The chemical problem at this site on Lgg-1 is its mixed surface. Aliphatic and aromatic side chains lie among lysines, arginines and a few acids, so a binder has to cover nonpolar patches while leaving the nearby charges paired or solvated.

Target sequence: MKWVYKEENNFEKRKAEGDKIRRKYPDRIPVIVEKAPKSRLRDLDKKKYLVPSDLTVGQFYFLIRKRIHLRPEDALFFFVNNVIPQTMTTMGQLYQDHHEEDLFLYIAYSDESVYGA

Starting nanobody (VHH): EVQLVESGGGLVQPGGSLTLSCAASGFTFSLNTMAWYRQAPGKKRELVAGITSDGRTNYMDSVKGRFTISRDNAKNSVYLQMNSLRAEDTAVYYCATYNLRRLGIVSWDDVPLLWGQGTLVTVSS

Predicted starting complex, target first:
Amino acid sequence: MKWVYKEENNFEKRKAEGDKIRRKYPDRIPVIVEKAPKSRLRDLDKKKYLVPSDLTVGQFYFLIRKRIHLRPEDALFFFVNNVIPQTMTTMGQLYQDHHEEDLFLYIAYSDESVYGA
Amino acid sequence: EVQLVESGGGLVQPGGSLTLSCAASGFTFSLNTMAWYRQAPGKKRELVAGITSDGRTNYMDSVKGRFTISRDNAKNSVYLQMNSLRAEDTAVYYCATYNLRRLGIVSWDDVPLLWGQGTLVTVSS
Repeated sequence: MKWVYKEENNFEKRKAEGDKIRRKYPDRIPVIVEKAPKSRLRDLDKKKYLVPSDLTVGQFYFLIRKRIHLRPEDALFFFVNNVIPQTMTTMGQLYQDHHEEDLFLYIAYSDESVYGA
Repeated sequence: EVQLVESGGGLVQPGGSLTLSCAASGFTFSLNTMAWYRQAPGKKRELVAGITSDGRTNYMDSVKGRFTISRDNAKNSVYLQMNSLRAEDTAVYYCATYNLRRLGIVSWDDVPLLWGQGTLVTVSS
């Protein structure tokens, strides 16, 4: 997958930022959230987020829906390593299993249930 | 409505000790991360030490072993014990809290920092 954050920032810069953010906010999960390339959804204003460790994926759906102004009938799917995470998984568990070497968790969102055809 | 009031700053000789205090009101103190920052003349404000709601601590490298952050949730207070003070520790010290909601998300570029007025620490002969 292509991430705007990675295109704009080389690994050394991302790792330095990840180290700083983990030190500054040790009780929060640092997440990079970007729209999947072919999705018709609204882009988020920001891509860099702190989330509580005990926030579930289902709760995260709700918060993102509000930020991109989705109607109740509009679809939203998340992808972590190209797989849709389970609704009851916590962001802390997702981070433990899927954070990258730069210390960020990367989450893509889309209006379709298939990432990046 | 949120207030953070620092105290305990002053003039101290190198090698000396000082305890900073910060009294907090207007929020649920026991649920917040508290921190001390400092700003020396001509420099950016930097994180000195932090303490989470469950008591986990972090320190900048130059103060590890010399400074201790602590909190007393019953008194809504956070403290910074500063030992073995050096001239480079001279700064205005600020108490801070992060307004991070348990179920909310925030961009780390937009964290709403709440600050006290600061207390001056001068380390000089």

Nothing here is measured; the structures and binding effects are all computational predictions. Numbering runs sequentially along each chain, without an antibody scheme. Each step edits the working design, meaning the best one so far.

## Step 1: W108Y

Predicted affinity after W108Y stands far below that of the starting design. The binder's Trp108, in CDR3, nestles among target Ile21, Pro30, Ile32, Lys48, Tyr49, Leu50 and Phe104, hydrogen-bonds to Glu17 and pairs its backbone with that of Lys48. With tyrosine, the binder cannot be placed reliably. A single ring probably cannot fill the space the indole occupies.

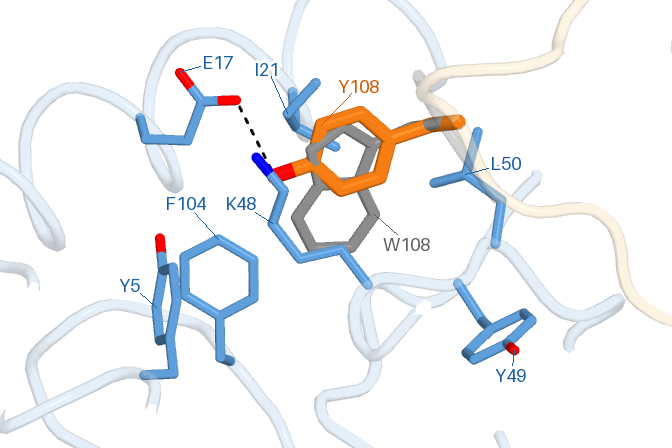
W108Y, with the old side chain gray, the new one orange and target residues, including Glu17, Ile21, Leu50 and Phe104, blue. Dashes in these pictures mark polar contacts in a single prediction; the text follows the consensus of the predictions, so the two can differ.

## Step 2: I105Q

With I105Q installed, the nanobody is predicted to be a far inferior binder. Its CDR3 Ile105 rests against target Tyr49, Val51, Phe60, Leu63 and Arg67, with a backbone hydrogen bond to that arginine. Glutamine yields no trustworthy complex, plausibly because its amide would give up water to enter a mostly nonpolar pocket.

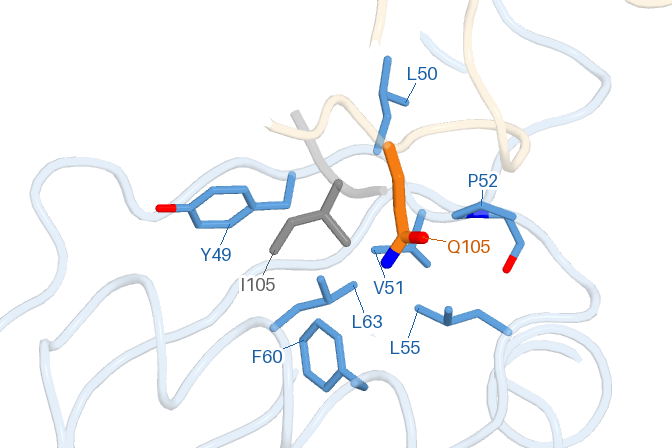
I105Q overlaid on the earlier pose, near target Tyr49, Val51, Phe60 and Leu63.

## Step 3: I105S

Introduced into the binder, I105S gives a computed affinity that is severely compromised. The binding geometry is again uncertain. Serine is both small and polar, so it would likely leave empty the space that isoleucine fills between the target's strand and helix.

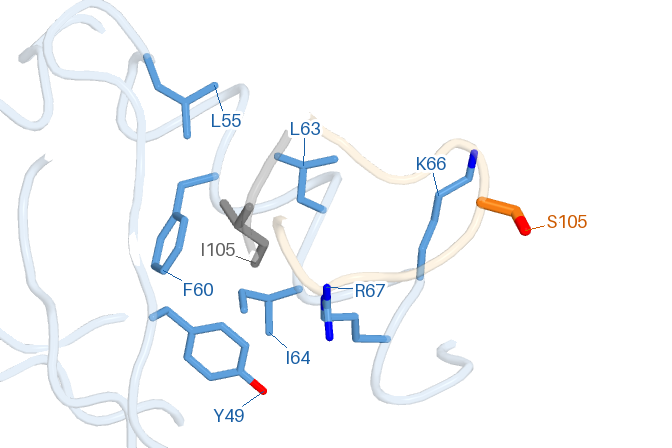
I105S overlaid on the earlier pose, near target Tyr49, Phe60, Leu63 and Arg67.

## Step 4: W108D

Try W108D, and modelled binding drops sharply. No dependable arrangement emerges. Aspartate lacks the indole's broad surface and would put a negative charge near target Glu17, and either could explain the loss. The working design keeps Trp108.

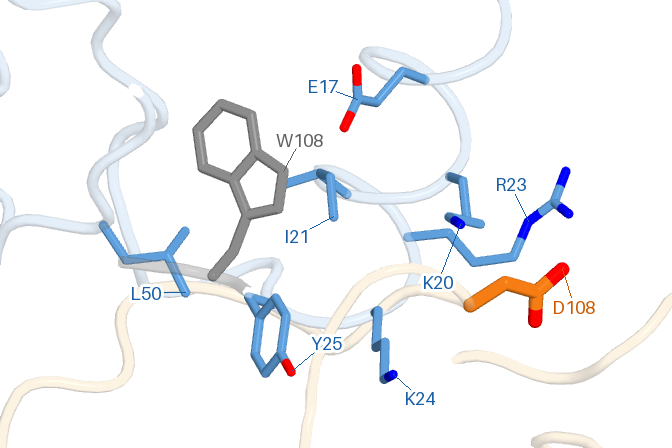
W108D overlaid on the earlier pose, near target Glu17, Ile21 and Leu50.

## Step 5: V111Y

Predicted affinity after V111Y stands below that of the working design. Both side chains at this CDR3 position touch target Tyr25, but other contacts disappear: binder Tyr37 leaves target Lys24, and binder Leu100 and Trp108 lose their backbone hydrogen bonds to target Arg28 and Lys48, respectively. The larger ring may nudge the loop out of place.

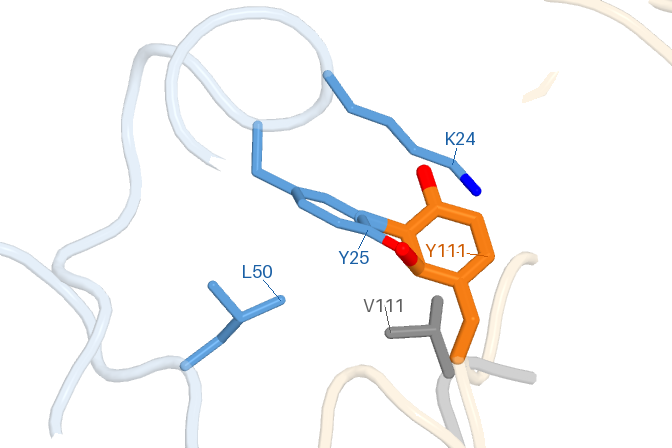
V111Y beside target Lys24, Tyr25 and Leu50.

## Step 6: L113F

With L113F installed, the nanobody is expected to be a superior binder. Leucine at this CDR3 position has no persistent target contact, whereas phenylalanine lies against target Lys24 and Tyr25. A flat ring suits both a lysine's methylene chain and another aromatic, which apparently outweighs binder Tyr37 losing touch with target Lys24. L113F joins the working design.

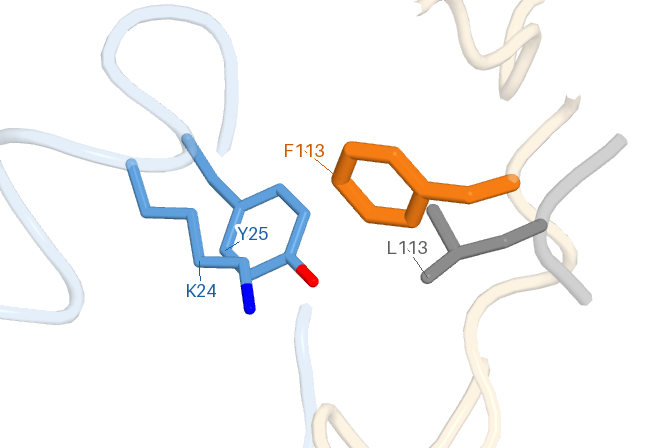
L113F beside target Lys24 and Tyr25.

## Step 7: V106G

Introduced into CDR3, V106G leaves predicted affinity badly compromised. Binder Val106 pairs its backbone with that of target Leu50, and the glycine variant has no well-defined placement. Glycine could make the same hydrogen bond, so the likely loss is valine's preference for an extended strand, perhaps along with its nonpolar surface.

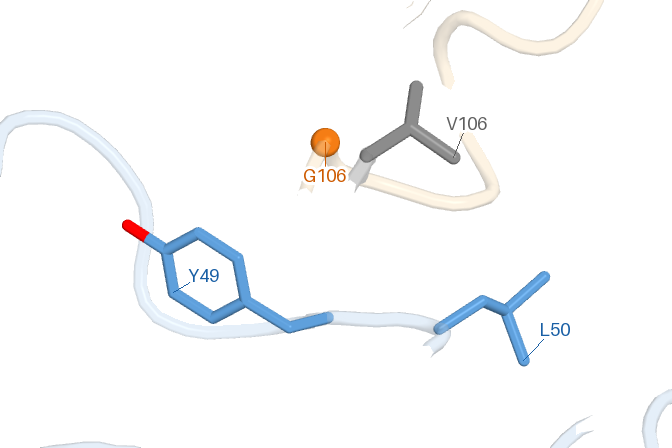
V106G beside target Tyr49 and Leu50.

## Step 8: I105H

Try I105H, and predicted binding falls steeply. Isoleucine's fit against target Tyr49, Val51, Phe60 and Arg67 gives way to an unresolved complex. A flat, polar imidazole seems a poor substitute for a branched hydrocarbon here.

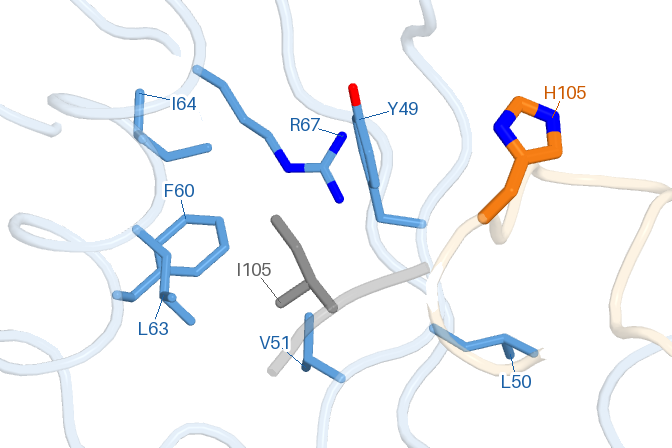
I105H overlaid on the earlier pose, near target Tyr49, Val51, Phe60 and Arg67.

## Step 9: S107D

Computed affinity after S107D stands far below that of the working design. The binder's CDR3 Ser107 leans on target Lys46 and hydrogen-bonds to the backbone of Lys48. An acid looks attractive beside lysines, yet no reliable complex results. Serine's hydroxyl can donate a hydrogen bond and a carboxylate cannot, which may matter more than charge.

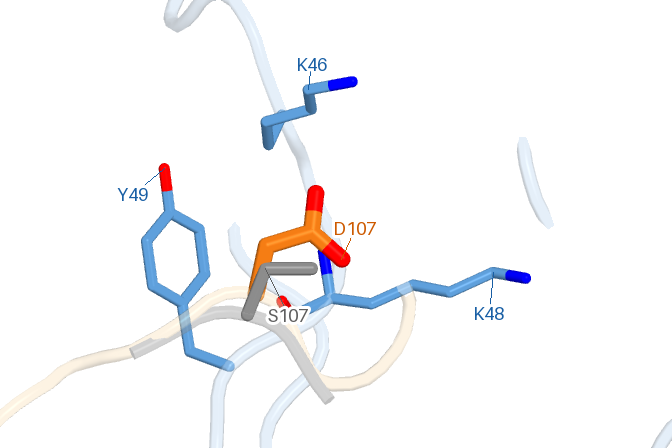
S107D beside target Lys46, Lys48 and Tyr49.

## Step 10: I105W

With I105W installed, the model gives a much inferior binder. Its position on the target is uncertain, but the indole is probably too bulky for isoleucine's place beside target Val51 and Phe60. Hydrophobicity alone does not appear sufficient.

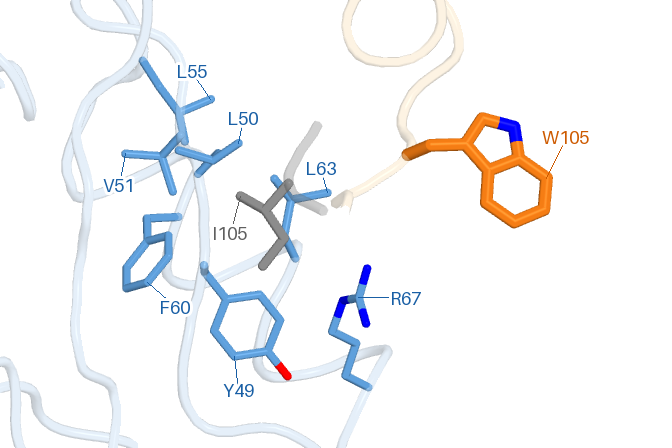
I105W overlaid on the earlier pose, near target Val51, Leu55, Phe60 and Leu63.

## Step 11: Y98K

Introduced into the binder, Y98K greatly compromises expected affinity. Its Tyr98, early in CDR3, contacts target Tyr25 and hydrogen-bonds to Asp27. Lysine could in principle pair with that aspartate, but the variant settles into no credible arrangement. The ring's surface and rigidity may be needed, and target Lys24 and Arg28 may repel another cation.

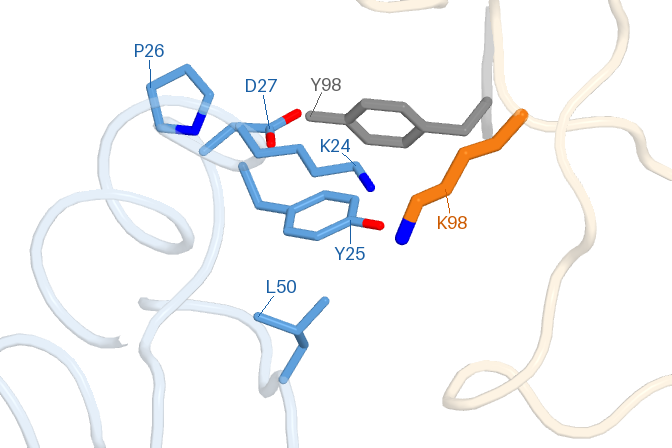
Y98K overlaid on the earlier pose, near target Lys24, Tyr25 and Asp27.

## Step 12: L100F

Try L100F, and modelled binding holds about steady. The binder's CDR3 Leu100 touches target Arg28 and makes a backbone hydrogen bond to it. Phenylalanine spreads across target Tyr25, Arg28 and Leu50, but that bond goes, as does the one from binder Asn58 to target Arg23. Gains and losses seem to cancel, and the edit is not kept.

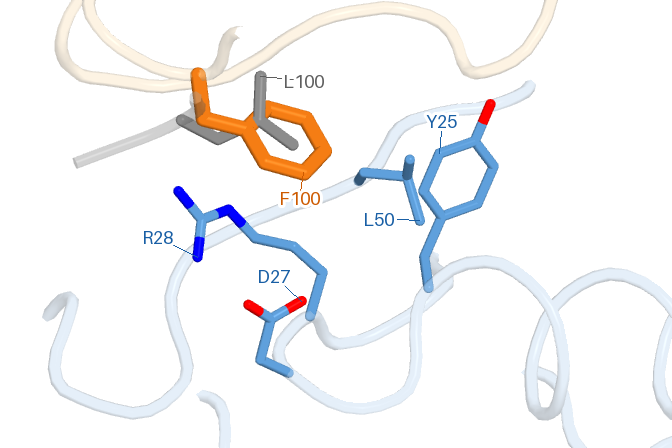
L100F beside target Tyr25, Arg28 and Leu50.

## Step 13: R56A

Predicted affinity after R56A stands roughly level with that of the working design. The binder's CDR2 Arg56 hydrogen-bonds to the backbone of target Pro26, while alanine makes no lasting contact. That bond presumably earns little once the cost of ordering a long side chain is paid. Arginine stays.

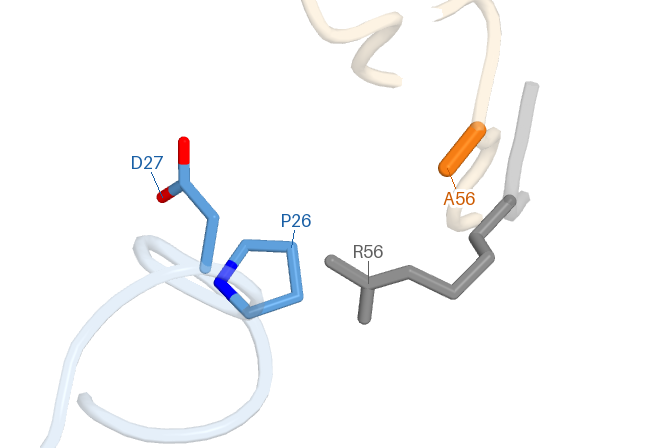
R56A beside target Pro26 and Asp27.

## Step 14: L100I

With L100I installed, the nanobody is predicted to be a superior binder. Isoleucine still rests on target Arg28, although leucine's backbone hydrogen bond is not seen here, so the contacts do not explain the gain. Branching closer to the backbone might steady the loop. The working design now carries L100I/L113F.

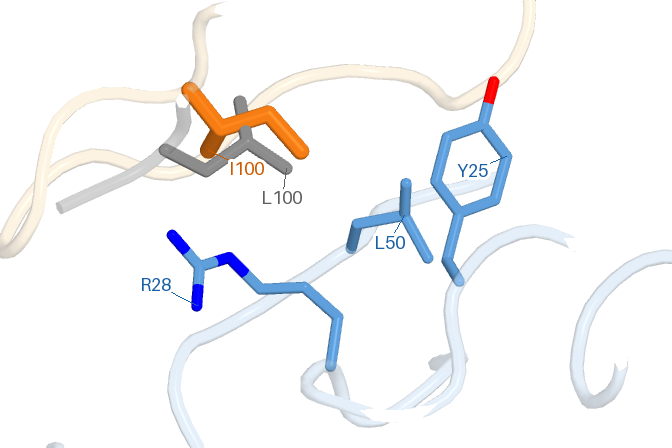
L100I beside target Tyr25, Arg28 and Leu50.

## Step 15: L103F

Introduced into CDR3, L103F gives a computed affinity that is compromised. Leucine only grazes target Pro52, Leu55 and Leu63; phenylalanine also brushes Gln59 but sits no more firmly. Elsewhere, target Arg23 loses its hydrogen bond with binder Asn58 and its salt bridge with binder Asp61, suggesting that the ring shifts how the nanobody sits.

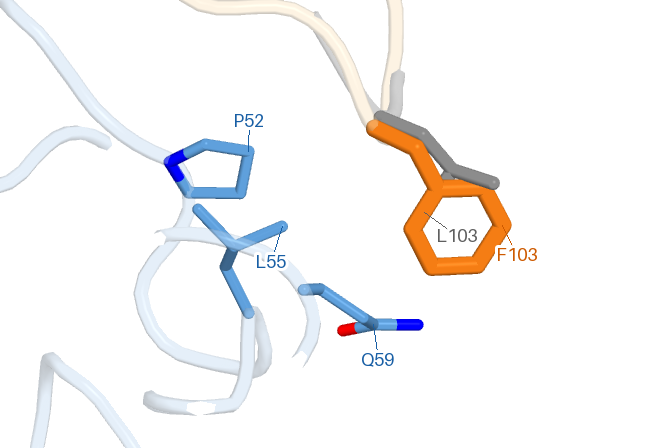
L103F beside target Pro52, Leu55 and Gln59.

## Step 16: R56Y

Try R56Y, and binding drops, per the model. In the current working design the arginine only skims target Pro26, and tyrosine finds no stable partner. Since alanine is tolerated in step 13, the ring itself may be the trouble, though the contacts do not show why.

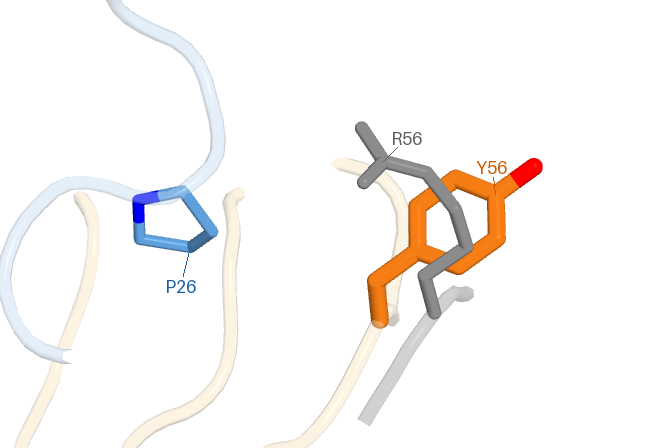
R56Y beside target Pro26.

## Step 17: I100D

Expected affinity after I100D stands far below that of the working design. Isoleucine's contact with target Arg28 vanishes, and aspartate forms no salt bridge in its place. Binder Asp109 does pair with target Lys48, but binder Trp108 loses its backbone bond to that lysine and its contact with target Ile32. A charge here appears to unsettle the loop where nonpolar residues do not.

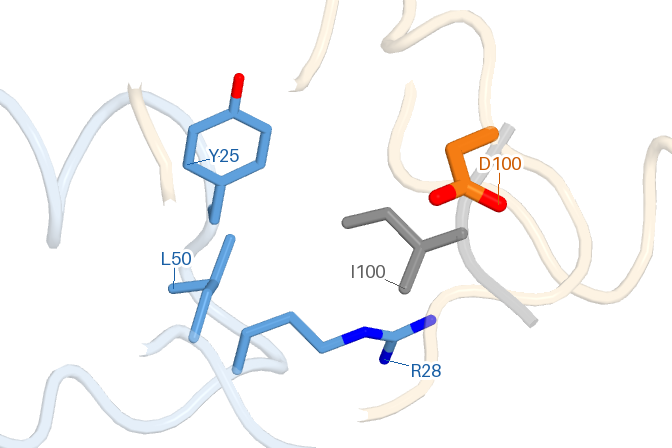
I100D beside target Tyr25, Arg28 and Leu50.

## Step 18: N58V

With N58V installed, the model gives a superior binder. The binder's CDR2 Asn58 hydrogen-bonds to the backbone of target Arg23; valine instead sits against Arg23 and Pro26, and the binder's CDR1 Thr33 now meets that proline too. Covering this nonpolar surface plausibly pays more than a hydrogen bond that competes with water. N58V is kept.

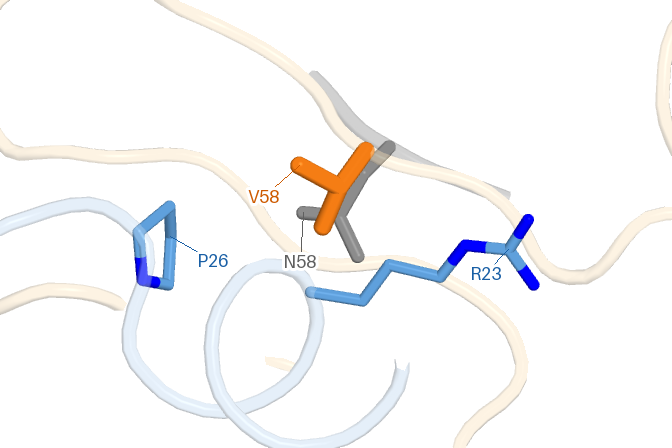
N58V beside target Arg23 and Pro26.

## What the predictions favor

The best design overall is N58V/L100I/L113F, predicted to bind far better than the start, with a confidently modelled interface.

Final sequence: EVQLVESGGGLVQPGGSLTLSCAASGFTFSLNTMAWYRQAPGKKRELVAGITSDGRTVYMDSVKGRFTISRDNAKNSVYLQMNSLRAEDTAVYYCATYNIRRLGIVSWDDVPFLWGQGTLVTVSS

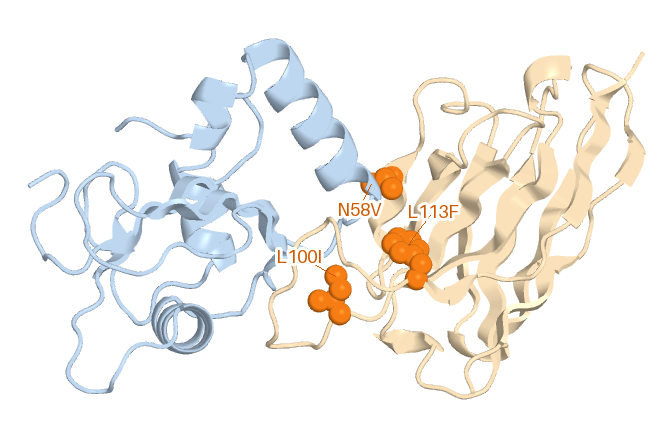
The final complex, with the target pale blue, the binder pale orange and the N58V/L100I/L113F side chains as orange spheres.

The predictions favor an intact CDR3 core, from binder position 105 to 108, running along the target's strand. Position 108 wants tryptophan for the pocket around target Ile21 and Phe104, and position 105 wants a compact hydrocarbon, isoleucine, beside target Val51 and Phe60. Between them, strand-forming Val106 and small, hydrogen-bonding Ser107 hold the binder to the target's backbone.

Around that core, the modelled gains come from nonpolar side chains covering the target from Arg23 to Arg28: valine at binder position 58, isoleucine at 100 and phenylalanine at 113. The binder's aromatic Tyr98 and small Val111 are worth keeping. Its Asp61 and Asp110 form salt bridges with target Arg23 and Lys46, respectively, though no edit tests their value.

The predictions argue against polar or oversized residues at binder position 105, smaller ones at 108, glycine at 106, and aromatic rings at 56, 103 or 111. They also discourage adding a charge just because its opposite is nearby: lysine at 98 and aspartate at 100 or 107 all sharply reduce computed affinity.